# A helical minibinder on a MarR-family regulator

The surface this binder covers is mostly helical, a spread of aromatic and aliphatic side chains with charged groups around its edges. It belongs to a MarR-family DNA-binding transcriptional regulator from Selenomonas, and the sequence used may be just one domain of the protein.

Target sequence: MNNLSTPNVSQKFIETLILIHNNFYRQTKLPIPLNQFGALMVIFTEESVSITDISHILNISKQQMTTVIDKLVCNGMVQKAPDPHDRRRSVITLTPAGQKILDDQNERVRQLFNQHMQQLNEDETAQLSDSILTFNQLLEKMFIN

Starting binder, 72 residues: SKKRKLKIKLAAQLYFMMMKLSEALDKAEEESDEDESEEEKLEKLIEVVEDFIEKNPNFFELLRKLAKLLSQ

Predicted starting complex, target first:
Amino acid sequence: MNNLSTPNVSQKFIETLILIHNNFYRQTKLPIPLNQFGALMVIFTEESVSITDISHILNISKQQMTTVIDKLVCNGMVQKAPDPHDRRRSVITLTPAGQKILDDQNERVRQLFNQHMQQLNEDETAQLSDSILTFNQLLEKMFIN
Amino acid sequence: SKKRKLKIKLAAQLYFMMMKLSEALDKAEEESDEDESEEEKLEKLIEVVEDFIEKNPNFFELLRKLAKLLSQ
Repeated sequence: MNNLSTPNVSQKFIETLILIHNNFYRQTKLPIPLNQFGALMVIFTEESVSITDISHILNISKQQMTTVIDKLVCNGMVQKAPDPHDRRRSVITLTPAGQKILDDQNERVRQLFNQHMQQLNEDETAQLSDSILTFNQLLEKMFIN
Repeated sequence: SKKRKLKIKLAAQLYFMMMKLSEALDKAEEESDEDESEEEKLEKLIEVVEDFIEKNPNFFELLRKLAKLLSQ
């Protein structure tokens, strides 16, 4: 049962993040450095992006992102081409090898999640689903300006 | 669809943020002193998360946007 004080709810949220770290994210180690993987994810979701776009989305300096992208190009994970609408910009796209990195990680994460879900029976799974829905609705309300 | 693309985008950004947090937590756990109690270790991890939230203010904005899309 939660206390009505904000610090108690805050600490429970932080403890939940630590729990998820220990039992989920820690168990799905990335096959490449984090900033390289993050760049691949942005390139996948944005279809056609510049280094500047990726750096803004990930909140990583453009200088740092340039180094990250150069490594990804060197390793064959992405391709760099001039922007047809602005030749001073480069557009970054995934190669099949870059896509494979993302697909393999997604499958690893999916498999781990399914393993954890097997610990719950049908009623508990429904309860978790309802709890997540309520959590999302309250979270949205909390962040209204 | 436009809505589905936005969900995938936000989920990917959230995943990156969580992996970033996970790396910070791993570092803190590796640096733990053997003499520290479990309570002291937990307090350090809480401080790591608090520091992460402070340095990544877009984390809650990301959660808010995703929660809005999922709560339709």

Nothing here is measured: the structures and all effects on binding are computed predictions.

Binder helix 1 runs from the target's acidic Glu46 and Glu47, across a hydrophobic patch around Leu34, Phe37, Met41 and Leu58, to Tyr25, His21 and Arg26. Helix 2 rests on target Ile14 and Ile18, while helix 3 covers target Phe13 and Phe143 and reaches Asn136 and Glu140.

Each variant is compared with the parent, meaning the best design at that point. Replacements are always in the binder, and the residues they touch are the target's.

## The hydrophobic patches under helices 1 and 3

We begin with Lys20Phe/Phe60Tyr. Lys20 lies against target Leu34, and Phe60 against Phe13 and Phe143. With these replacements, the complex is predicted to form less readily. Phe20 still meets Leu34, but Tyr60 keeps only Phe143, and binder Leu21 leaves target Leu17. A hydroxyl may be awkward in this nonpolar cluster, though either replacement could be responsible.

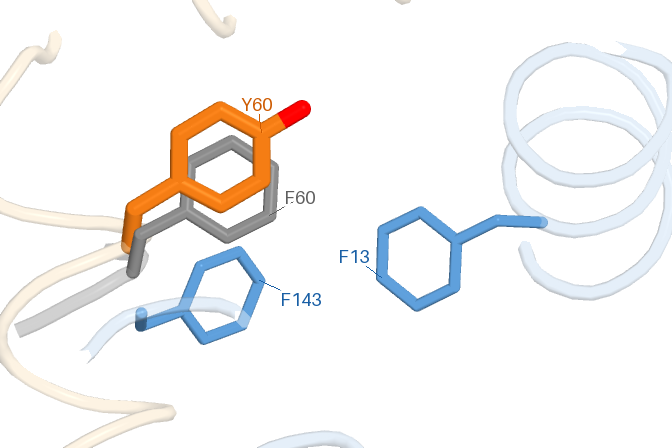
Phe60Tyr, with the old side chain in gray, the new one in orange, and target Phe13 and Phe143 in blue. Dashes in these pictures mark polar contacts in a single prediction; the discussion ignores those that don't recur across predictions.

Phe16Val/Phe59Tyr/Phe60Leu/Arg64Met involves both patches. Phe16 covers target Leu34, Gly38 and Leu58, while the other three share Phe13, Leu17 and Phe143. In the model, this set strongly disfavors binding. The binder cannot be placed reliably, so there are no new contacts to read. Removing aromatic bulk from both patches at once may leave too little to seat it.

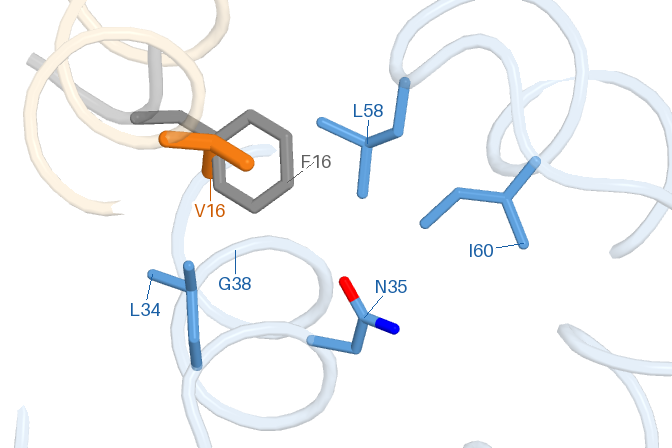
Phe16Val with target Leu34, Asn35, Gly38, Leu58 and Ile60.

Tyr15Glu/Phe16Pro/Phe59Met/Leu63Ile revisits two of those phenylalanines. It also takes in Leu63, which grazes target Phe13 and Phe143, and Tyr15, which sits among Tyr25, Phe37, Met41 and Val109 and hydrogen-bonds to Gln105. This variant is expected to bind far less tightly. Glu15 retains only Met41 and Met59 has no lasting partner, although Pro16 and Ile63 both touch the target. A carboxylate in a hydrophobic site and a proline within a helix are both plausible costs.

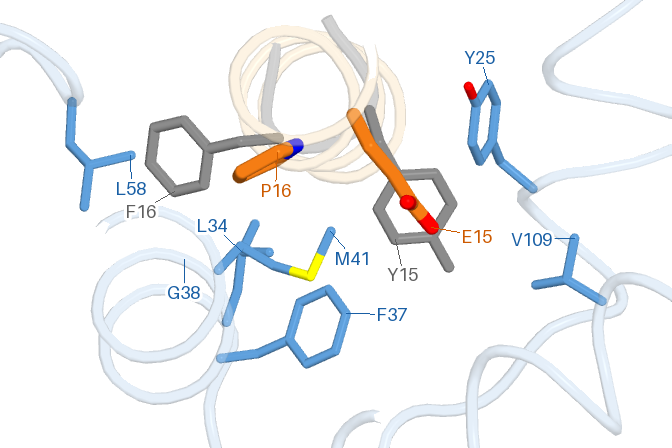
Tyr15Glu/Phe16Pro among target Tyr25, Leu34, Phe37, Gly38, Met41 and Leu58.

Lys9Arg/Ser71Asn moves to the edges of these patches. Lys9 touches target Thr45 and forms a salt bridge with Glu46, and Ser71 hydrogen-bonds to Glu140. In silico, the pair should leave affinity about where it is. Arg9 preserves the salt bridge, while Asn71 keeps the Glu140 bond, adds one to the Asn136 backbone and touches Gln137. Such polar contacts compete with water, which may be why they yield no clear gain.

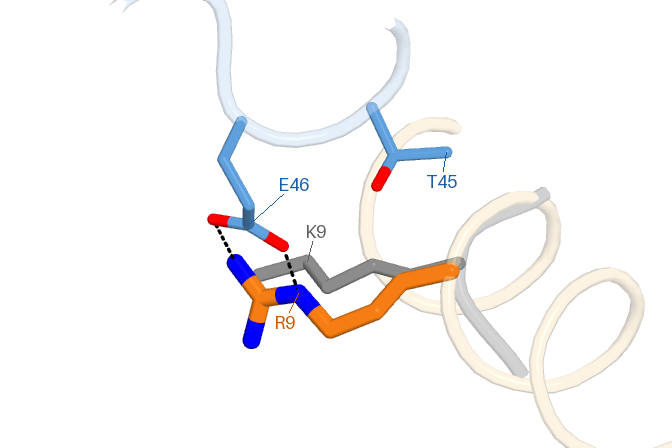
Lys9Arg beside target Thr45 and Glu46.

Tyr15Met/Leu45Tyr/Ile46Val/Leu70Val replaces the tyrosine again, along with Leu45 on target Ile18, Ile46 on Gln11 and Ile14, and Leu70 near Asn136. The computed effect on binding is severely detrimental. Met15 holds only Met41 and Val46 loses Gln11, while the other two keep their neighbors. The missing ring and hydroxyl at position 15 are likely contributors, but the helix 2 replacements could matter too.

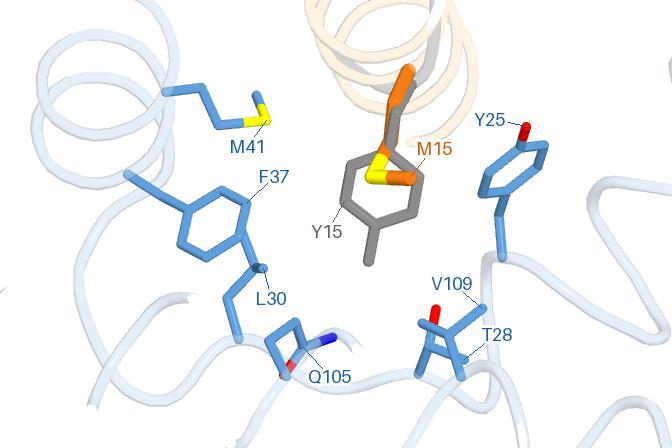
Tyr15Met with target Tyr25, Phe37, Met41, Gln105 and Val109.

In Phe16Trp/Met17Leu/Leu45Gln/Ile53Leu, the residues already engaged are Phe16, over target Gly38, and Leu45, on Ile18; Met17 and Ile53 have no stable partners. The modelled complex forms about as readily as the parent's. Trp16 covers the same patch and hydrogen-bonds to the Leu34 backbone, and Gln45 stays on Ile18, but binder Ala12 loses Met41. Having no side chain, target Gly38 probably leaves room for the larger ring.

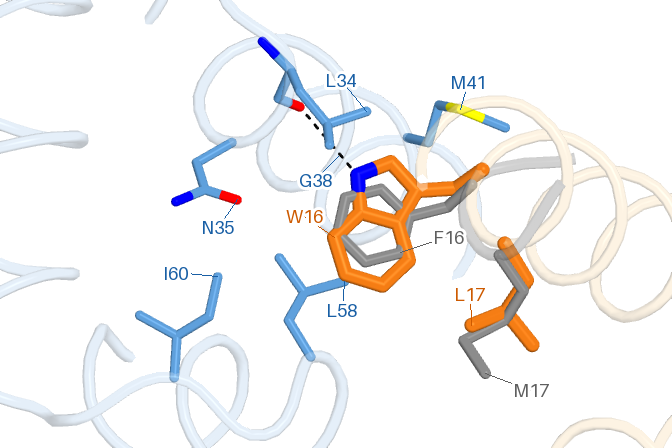
Phe16Trp/Met17Leu with target Leu34, Gly38, Met41 and Leu58.

## Along helix 1 and around target Phe143

Gln13Met/Asp26His alters a glutamine resting on target Ile57 and an aspartate salt-bridged to Arg26. The pair is predicted to disfavor binding. Met13 only brushes Ile57, and His26 only brushes His21 and Arg26. Losing the charge pair is a reasonable explanation, and a new hydrogen bond from binder Glu29 to target His21 apparently does not compensate.

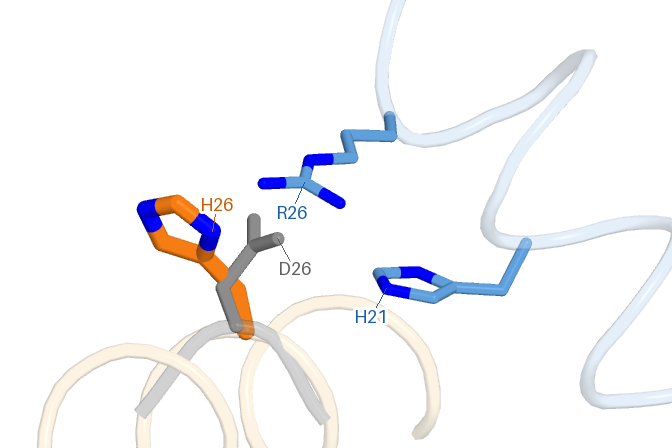
Asp26His near target His21 and Arg26.

Lys9His/Met19Val changes the lysine paired with target Glu46 and a methionine lying on Tyr25 and the loop residue Leu30. Following these replacements, the binder is expected to hold the target much less tightly. His9 offers Glu46 a hydrogen bond in place of the salt bridge. Val19 keeps the methionine's partners and adds Leu34, so I would suspect the lost charge, or valine's poor fit to a helical backbone.

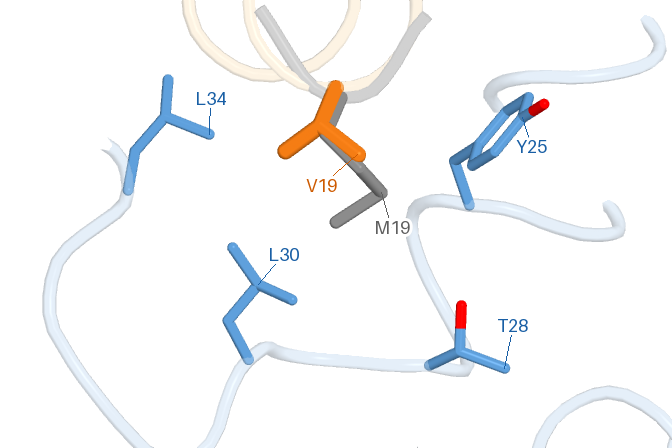
Met19Val with target Tyr25, Thr28, Leu30 and Leu34.

Next is Met18Ser/Arg64Lys, where Met18 contacts target Leu17 and Tyr25, and Arg64 leans on Phe143. By calculation, affinity should hardly change. Ser18 gives up Leu17 but hydrogen-bonds to Tyr25, and Lys64 stays on Phe143 and bonds to its backbone. Binder Phe59 loses Phe13. The new hydrogen bonds may roughly balance the lost packing.

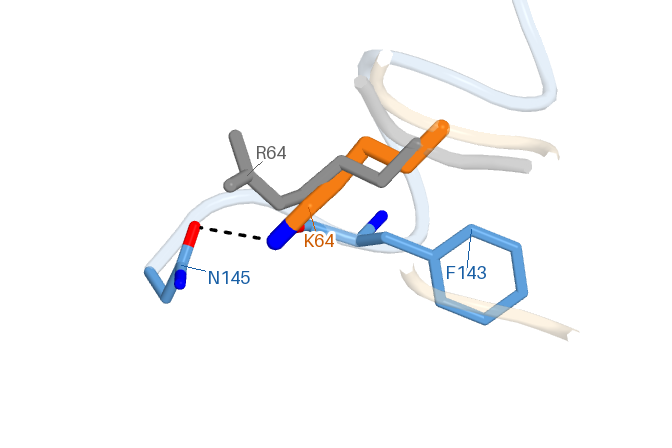
Arg64Lys beside target Phe143 and Asn145.

Gln13Pro/Glu23Gln/Arg64Gln/Lys68Tyr replaces residues touching target Ile57, Leu34, Phe143 and Glu140, respectively. The predicted effect is strongly detrimental. Each new side chain keeps its partner, and Gln64 adds a bond to the Phe143 backbone, so the local contacts do not explain it. Binder Tyr15 does lose Gln105 and Val109, which suggests that the nearby proline disturbs helix 1.

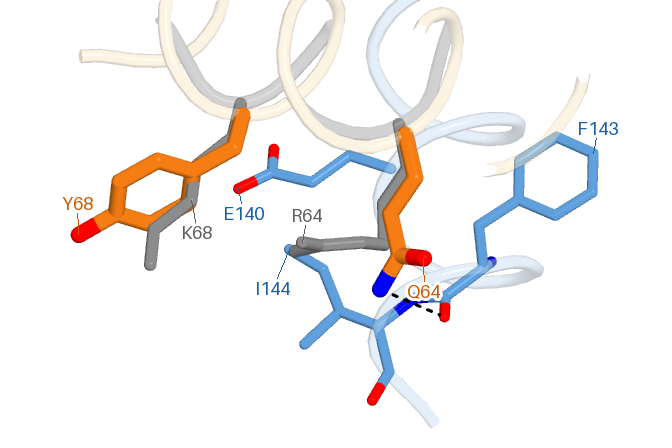
Arg64Gln/Lys68Tyr with target Glu140, Phe143 and Ile144.

Ala12Val/Tyr15Thr/Glu50Gln/Arg64Gly changes two neighbors that share target Met41, plus Glu50 on Ile14 and Arg64 on Phe143. In the model, this complex forms about as readily as the parent's. Thr15 touches only Met41, Gln50 stays on Ile14, and Gly64 makes little contact. However, Val12 reaches both Met41 and Val42, and binder Ile8, Phe16 and Met19 pick up Thr45, Ile60 and Leu34, respectively. So Tyr15 can be spared in this combination, perhaps because packing elsewhere on helix 1 makes up for it.

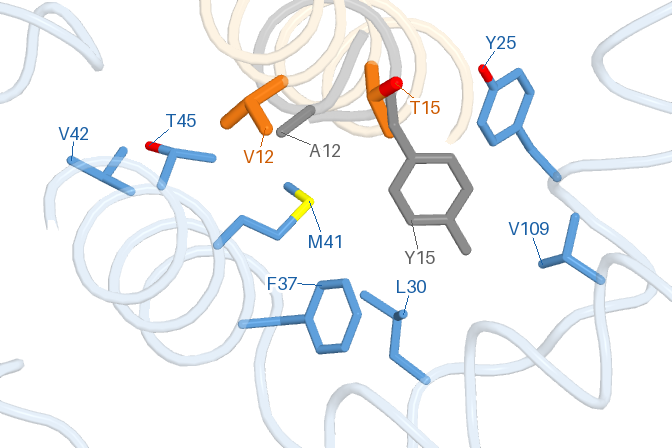
Tyr15Thr/Ala12Val with target Tyr25, Phe37, Met41, Val42 and Thr45.

Tyr15Leu/Arg64Met returns to the tyrosine beside target Phe37 and the arginine on Phe143, with the parent's Ala12 in place. These replacements are computed to disfavor binding heavily. Leu15 reaches Tyr25 and Met41 but misses Phe37, Val109 and Gln105, while Met64 lies on Glu140 and Phe143. Leucine keeps more of the site than threonine does, so contacts at position 15 alone cannot explain the difference; the accompanying replacements probably matter.

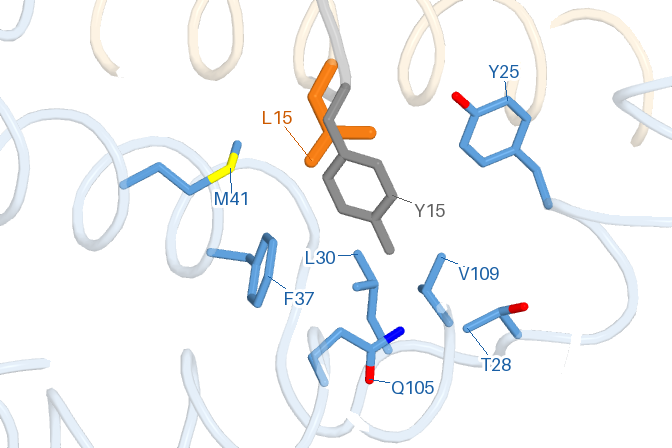
Tyr15Leu with target Tyr25, Phe37, Met41, Gln105 and Val109.

Leu25Ile/Arg64His involves the residues resting on target His21 and Phe143. The variant is predicted to bind less tightly. Both contacts survive, and binder Asp26 gains a hydrogen bond to His21, so the contacts offer no clear reason.

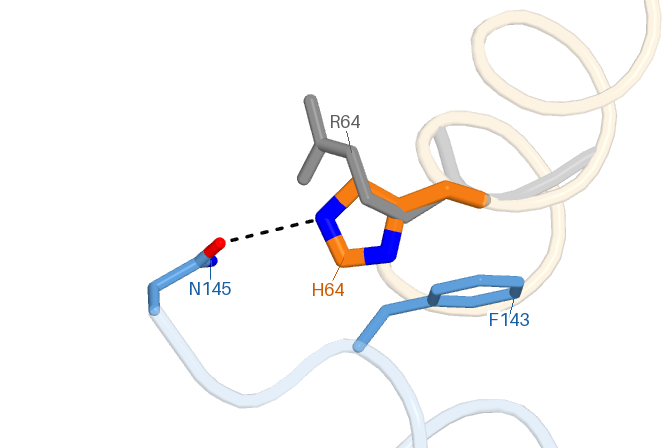
Arg64His beside target Phe143 and Asn145.

## The Thr28 loop and its flanking helices

Met19Arg/Ser71Asn replaces the methionine on target Tyr25 and Leu30 and the serine bonded to Glu140. In silico, this should raise affinity, and the variant becomes the parent. Arg19 lies along Tyr25, Leu30 and Leu34 and hydrogen-bonds to the Thr28 side chain and the backbones of Tyr25 and Thr28. Asn71 keeps the Glu140 bond and touches Gln137, while binder Tyr15 loses Val109.

Arginine seems well suited to the place where a target helix gives way to a loop: its aliphatic stem can pack as methionine does, and its guanidinium can donate to available carbonyl oxygens. Since Ser71Asn makes little predicted difference alongside Lys9Arg, Arg19 is the likelier source of the gain, though it is not tested alone.

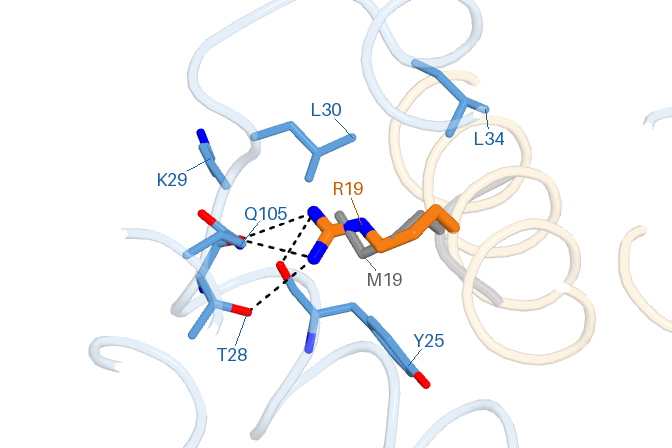
Met19Arg with target Tyr25, Thr28, Lys29, Leu30 and Leu34.

On this parent comes Met18Tyr/Ser22Thr/Ile46Val/Arg64Val. Met18 touches target Leu17 and Tyr25, Ser22 touches Tyr25 and hydrogen-bonds to His21, Ile46 meets Gln11 and Ile14, and Arg64 meets Phe143. The modelled effect is strongly detrimental. Tyr18 reaches Ile20 and bonds to the backbones of Leu17 and His21, and Val64 adds Leu139 and Ile144. But Thr22 loses the His21 bond, Val46 loses Gln11, and binder Phe59 leaves Leu17. The tyrosine may crowd its neighbors, and the added β-branched residues may strain the helices.

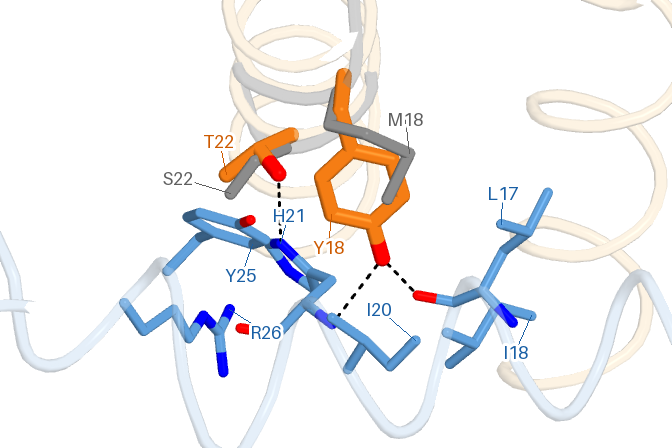
Met18Tyr/Ser22Thr with target Leu17, Ile20, His21 and Tyr25.

Lys9Arg/Ala12Val/Phe16His/Arg64Gly changes Lys9 on target Thr45 and Glu46, Ala12 on Met41, Phe16 on Leu34, Gly38, Met41 and Leu58, and Arg64 on Phe143. The complex is predicted to form more readily, and all four replacements pass into the new parent.

His16 stays against Leu34 and Leu58 and adds a hydrogen bond to Asn35. Arg9 keeps the salt bridge and reaches Ile57, Val12 sits on Met41, and Gly64 only skims the target. Elsewhere, binder Ile8 gains Thr45, Gln13 bonds to the Ile57 backbone and Lys68 gains Ile144, while Tyr15 loses its Gln105 bond. Histidine plausibly suits a hydrophobic patch with a polar edge, being both flat and able to hydrogen-bond, but the credit belongs to the set.

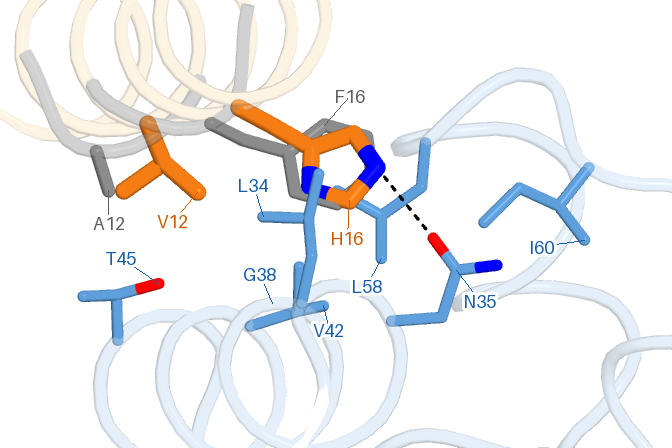
Phe16His/Ala12Val with target Leu34, Asn35, Gly38, Val42, Thr45 and Leu58.

## Polar contacts on helix 1 and the aromatic patch

Arg9Lys/Arg19Asp/Glu29Asp/Phe60Gly spans the interface. Arg9 pairs with target Glu46, Arg19 holds the Thr28 loop, Glu29 engages His21 and Arg26, and Phe60 lies on Phe13 and Phe143. The combination is expected to disfavor binding sharply. Asp19 bonds only to Tyr25, Lys9 makes no salt bridge, Asp29 keeps just Arg26, and Gly60 scarcely reaches Phe143. Binder Tyr15 moves from Phe37 and Met41 to Leu30 and Leu34, suggesting a shifted pose. Aspartate lacks arginine's reach and side-chain donors, and glycine probably leaves the aromatic patch unfilled.

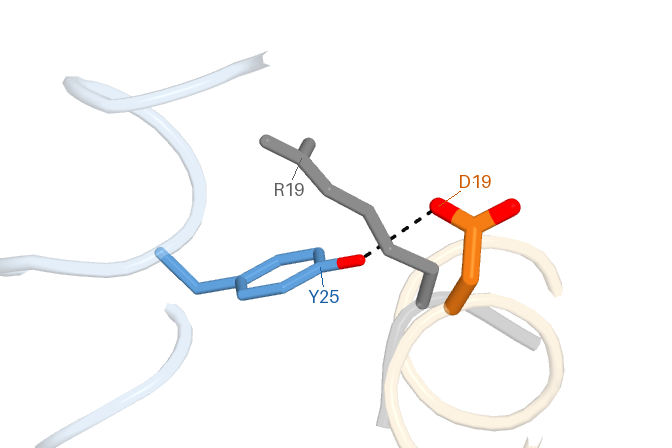
Arg19Asp near target Tyr25, with the parent binder superimposed on the variant's pose.

Lys7Ile/Phe60Met couples a lysine that has no regular target contact with the same phenylalanine on Phe13 and Phe143. This variant is predicted to bind about as tightly as the parent, which is retained. Ile7 remains unengaged, Met60 touches both rings, and binder Lys68 loses Ile144. A long, flexible, nonpolar side chain can apparently stand in for the ring here.

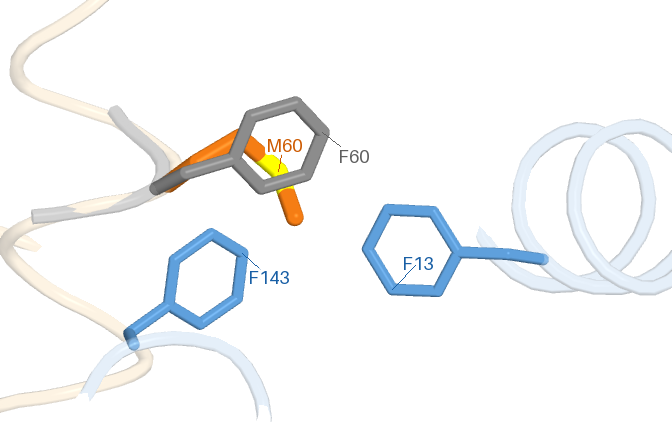
Phe60Met against target Phe13 and Phe143.

Arg9Met/His16Arg replaces the arginine on target Glu46 and Ile57 and the histidine on Leu34, Asn35 and Leu58. In silico, this should lower affinity substantially. Met9 keeps Ile57 but cannot form the salt bridge. Arg16 retains Leu34 and the Asn35 bond, but trades packing on Leu58 for a bond to its backbone. Binder Val12 leaves Met41 and Gln13 leaves Ile57, so losing the charge pair and the ring together may unseat this part of helix 1.

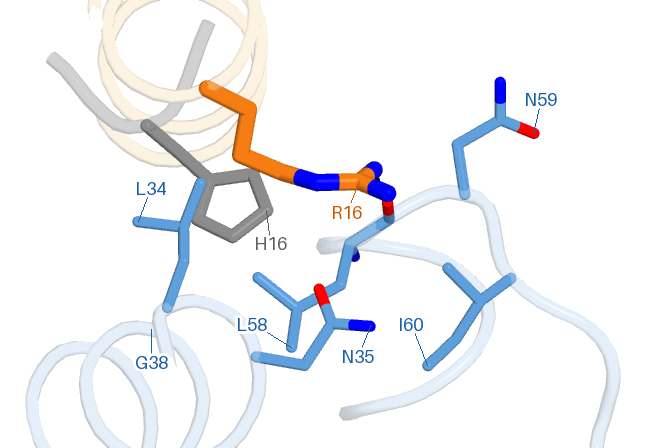
His16Arg with target Leu34, Asn35, Gly38, Leu58, Asn59 and Ile60.

## The interface as a whole

The best design overall carries Lys9Arg/Ala12Val/Phe16His/Met19Arg/Arg64Gly/Ser71Asn. It is predicted to bind better than the starting binder, and its interface is modelled with confidence.

Final binder: SKKRKLKIRLAVQLYHMMRKLSEALDKAEEESDEDESEEEKLEKLIEVVEDFIEKNPNFFELLGKLAKLLNQ

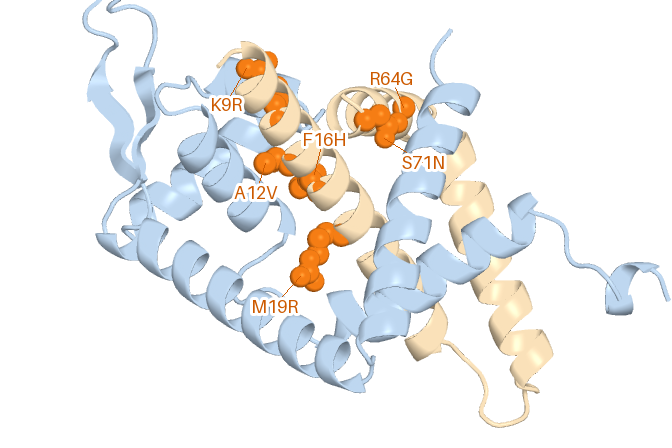
The final complex, with the target in pale blue, the binder in pale orange, and side chains that differ from the start as orange spheres.

The predictions favor a binder whose first helix combines hydrophobic packing with polar bonds at the margins, though every variant has several replacements and each preference is therefore an inference. At binder position 19 they favor arginine, long enough to lie on target Tyr25 and Leu30 while bonding to the Thr28 loop. At 16 they favor a flat ring against target Leu34 and Leu58, with histidine also engaging Asn35. Tyrosine at 15 is the safer choice for the site around target Phe37 and Met41, since its loss is tolerated only in a combination that includes Val12. Toward the ends of the helix, the favored designs match the target's charges, with a basic residue at 9 for Glu46 and acidic ones at 26 and 29 for Arg26.

On the other helices, the favored designs cover target Ile14 and Ile18 with largely aliphatic side chains, keep Phe59, and have phenylalanine or methionine at 60 to span target Phe13 and Phe143. Serine or asparagine at 71 supplies a bond to target Glu140, and position 64 can do without a side chain. The predictions argue against combinations that put proline in helix 1, place an acid at 15 or 19, remove the ring at 16, break the salt bridges, or leave position 60 unable to reach both target rings.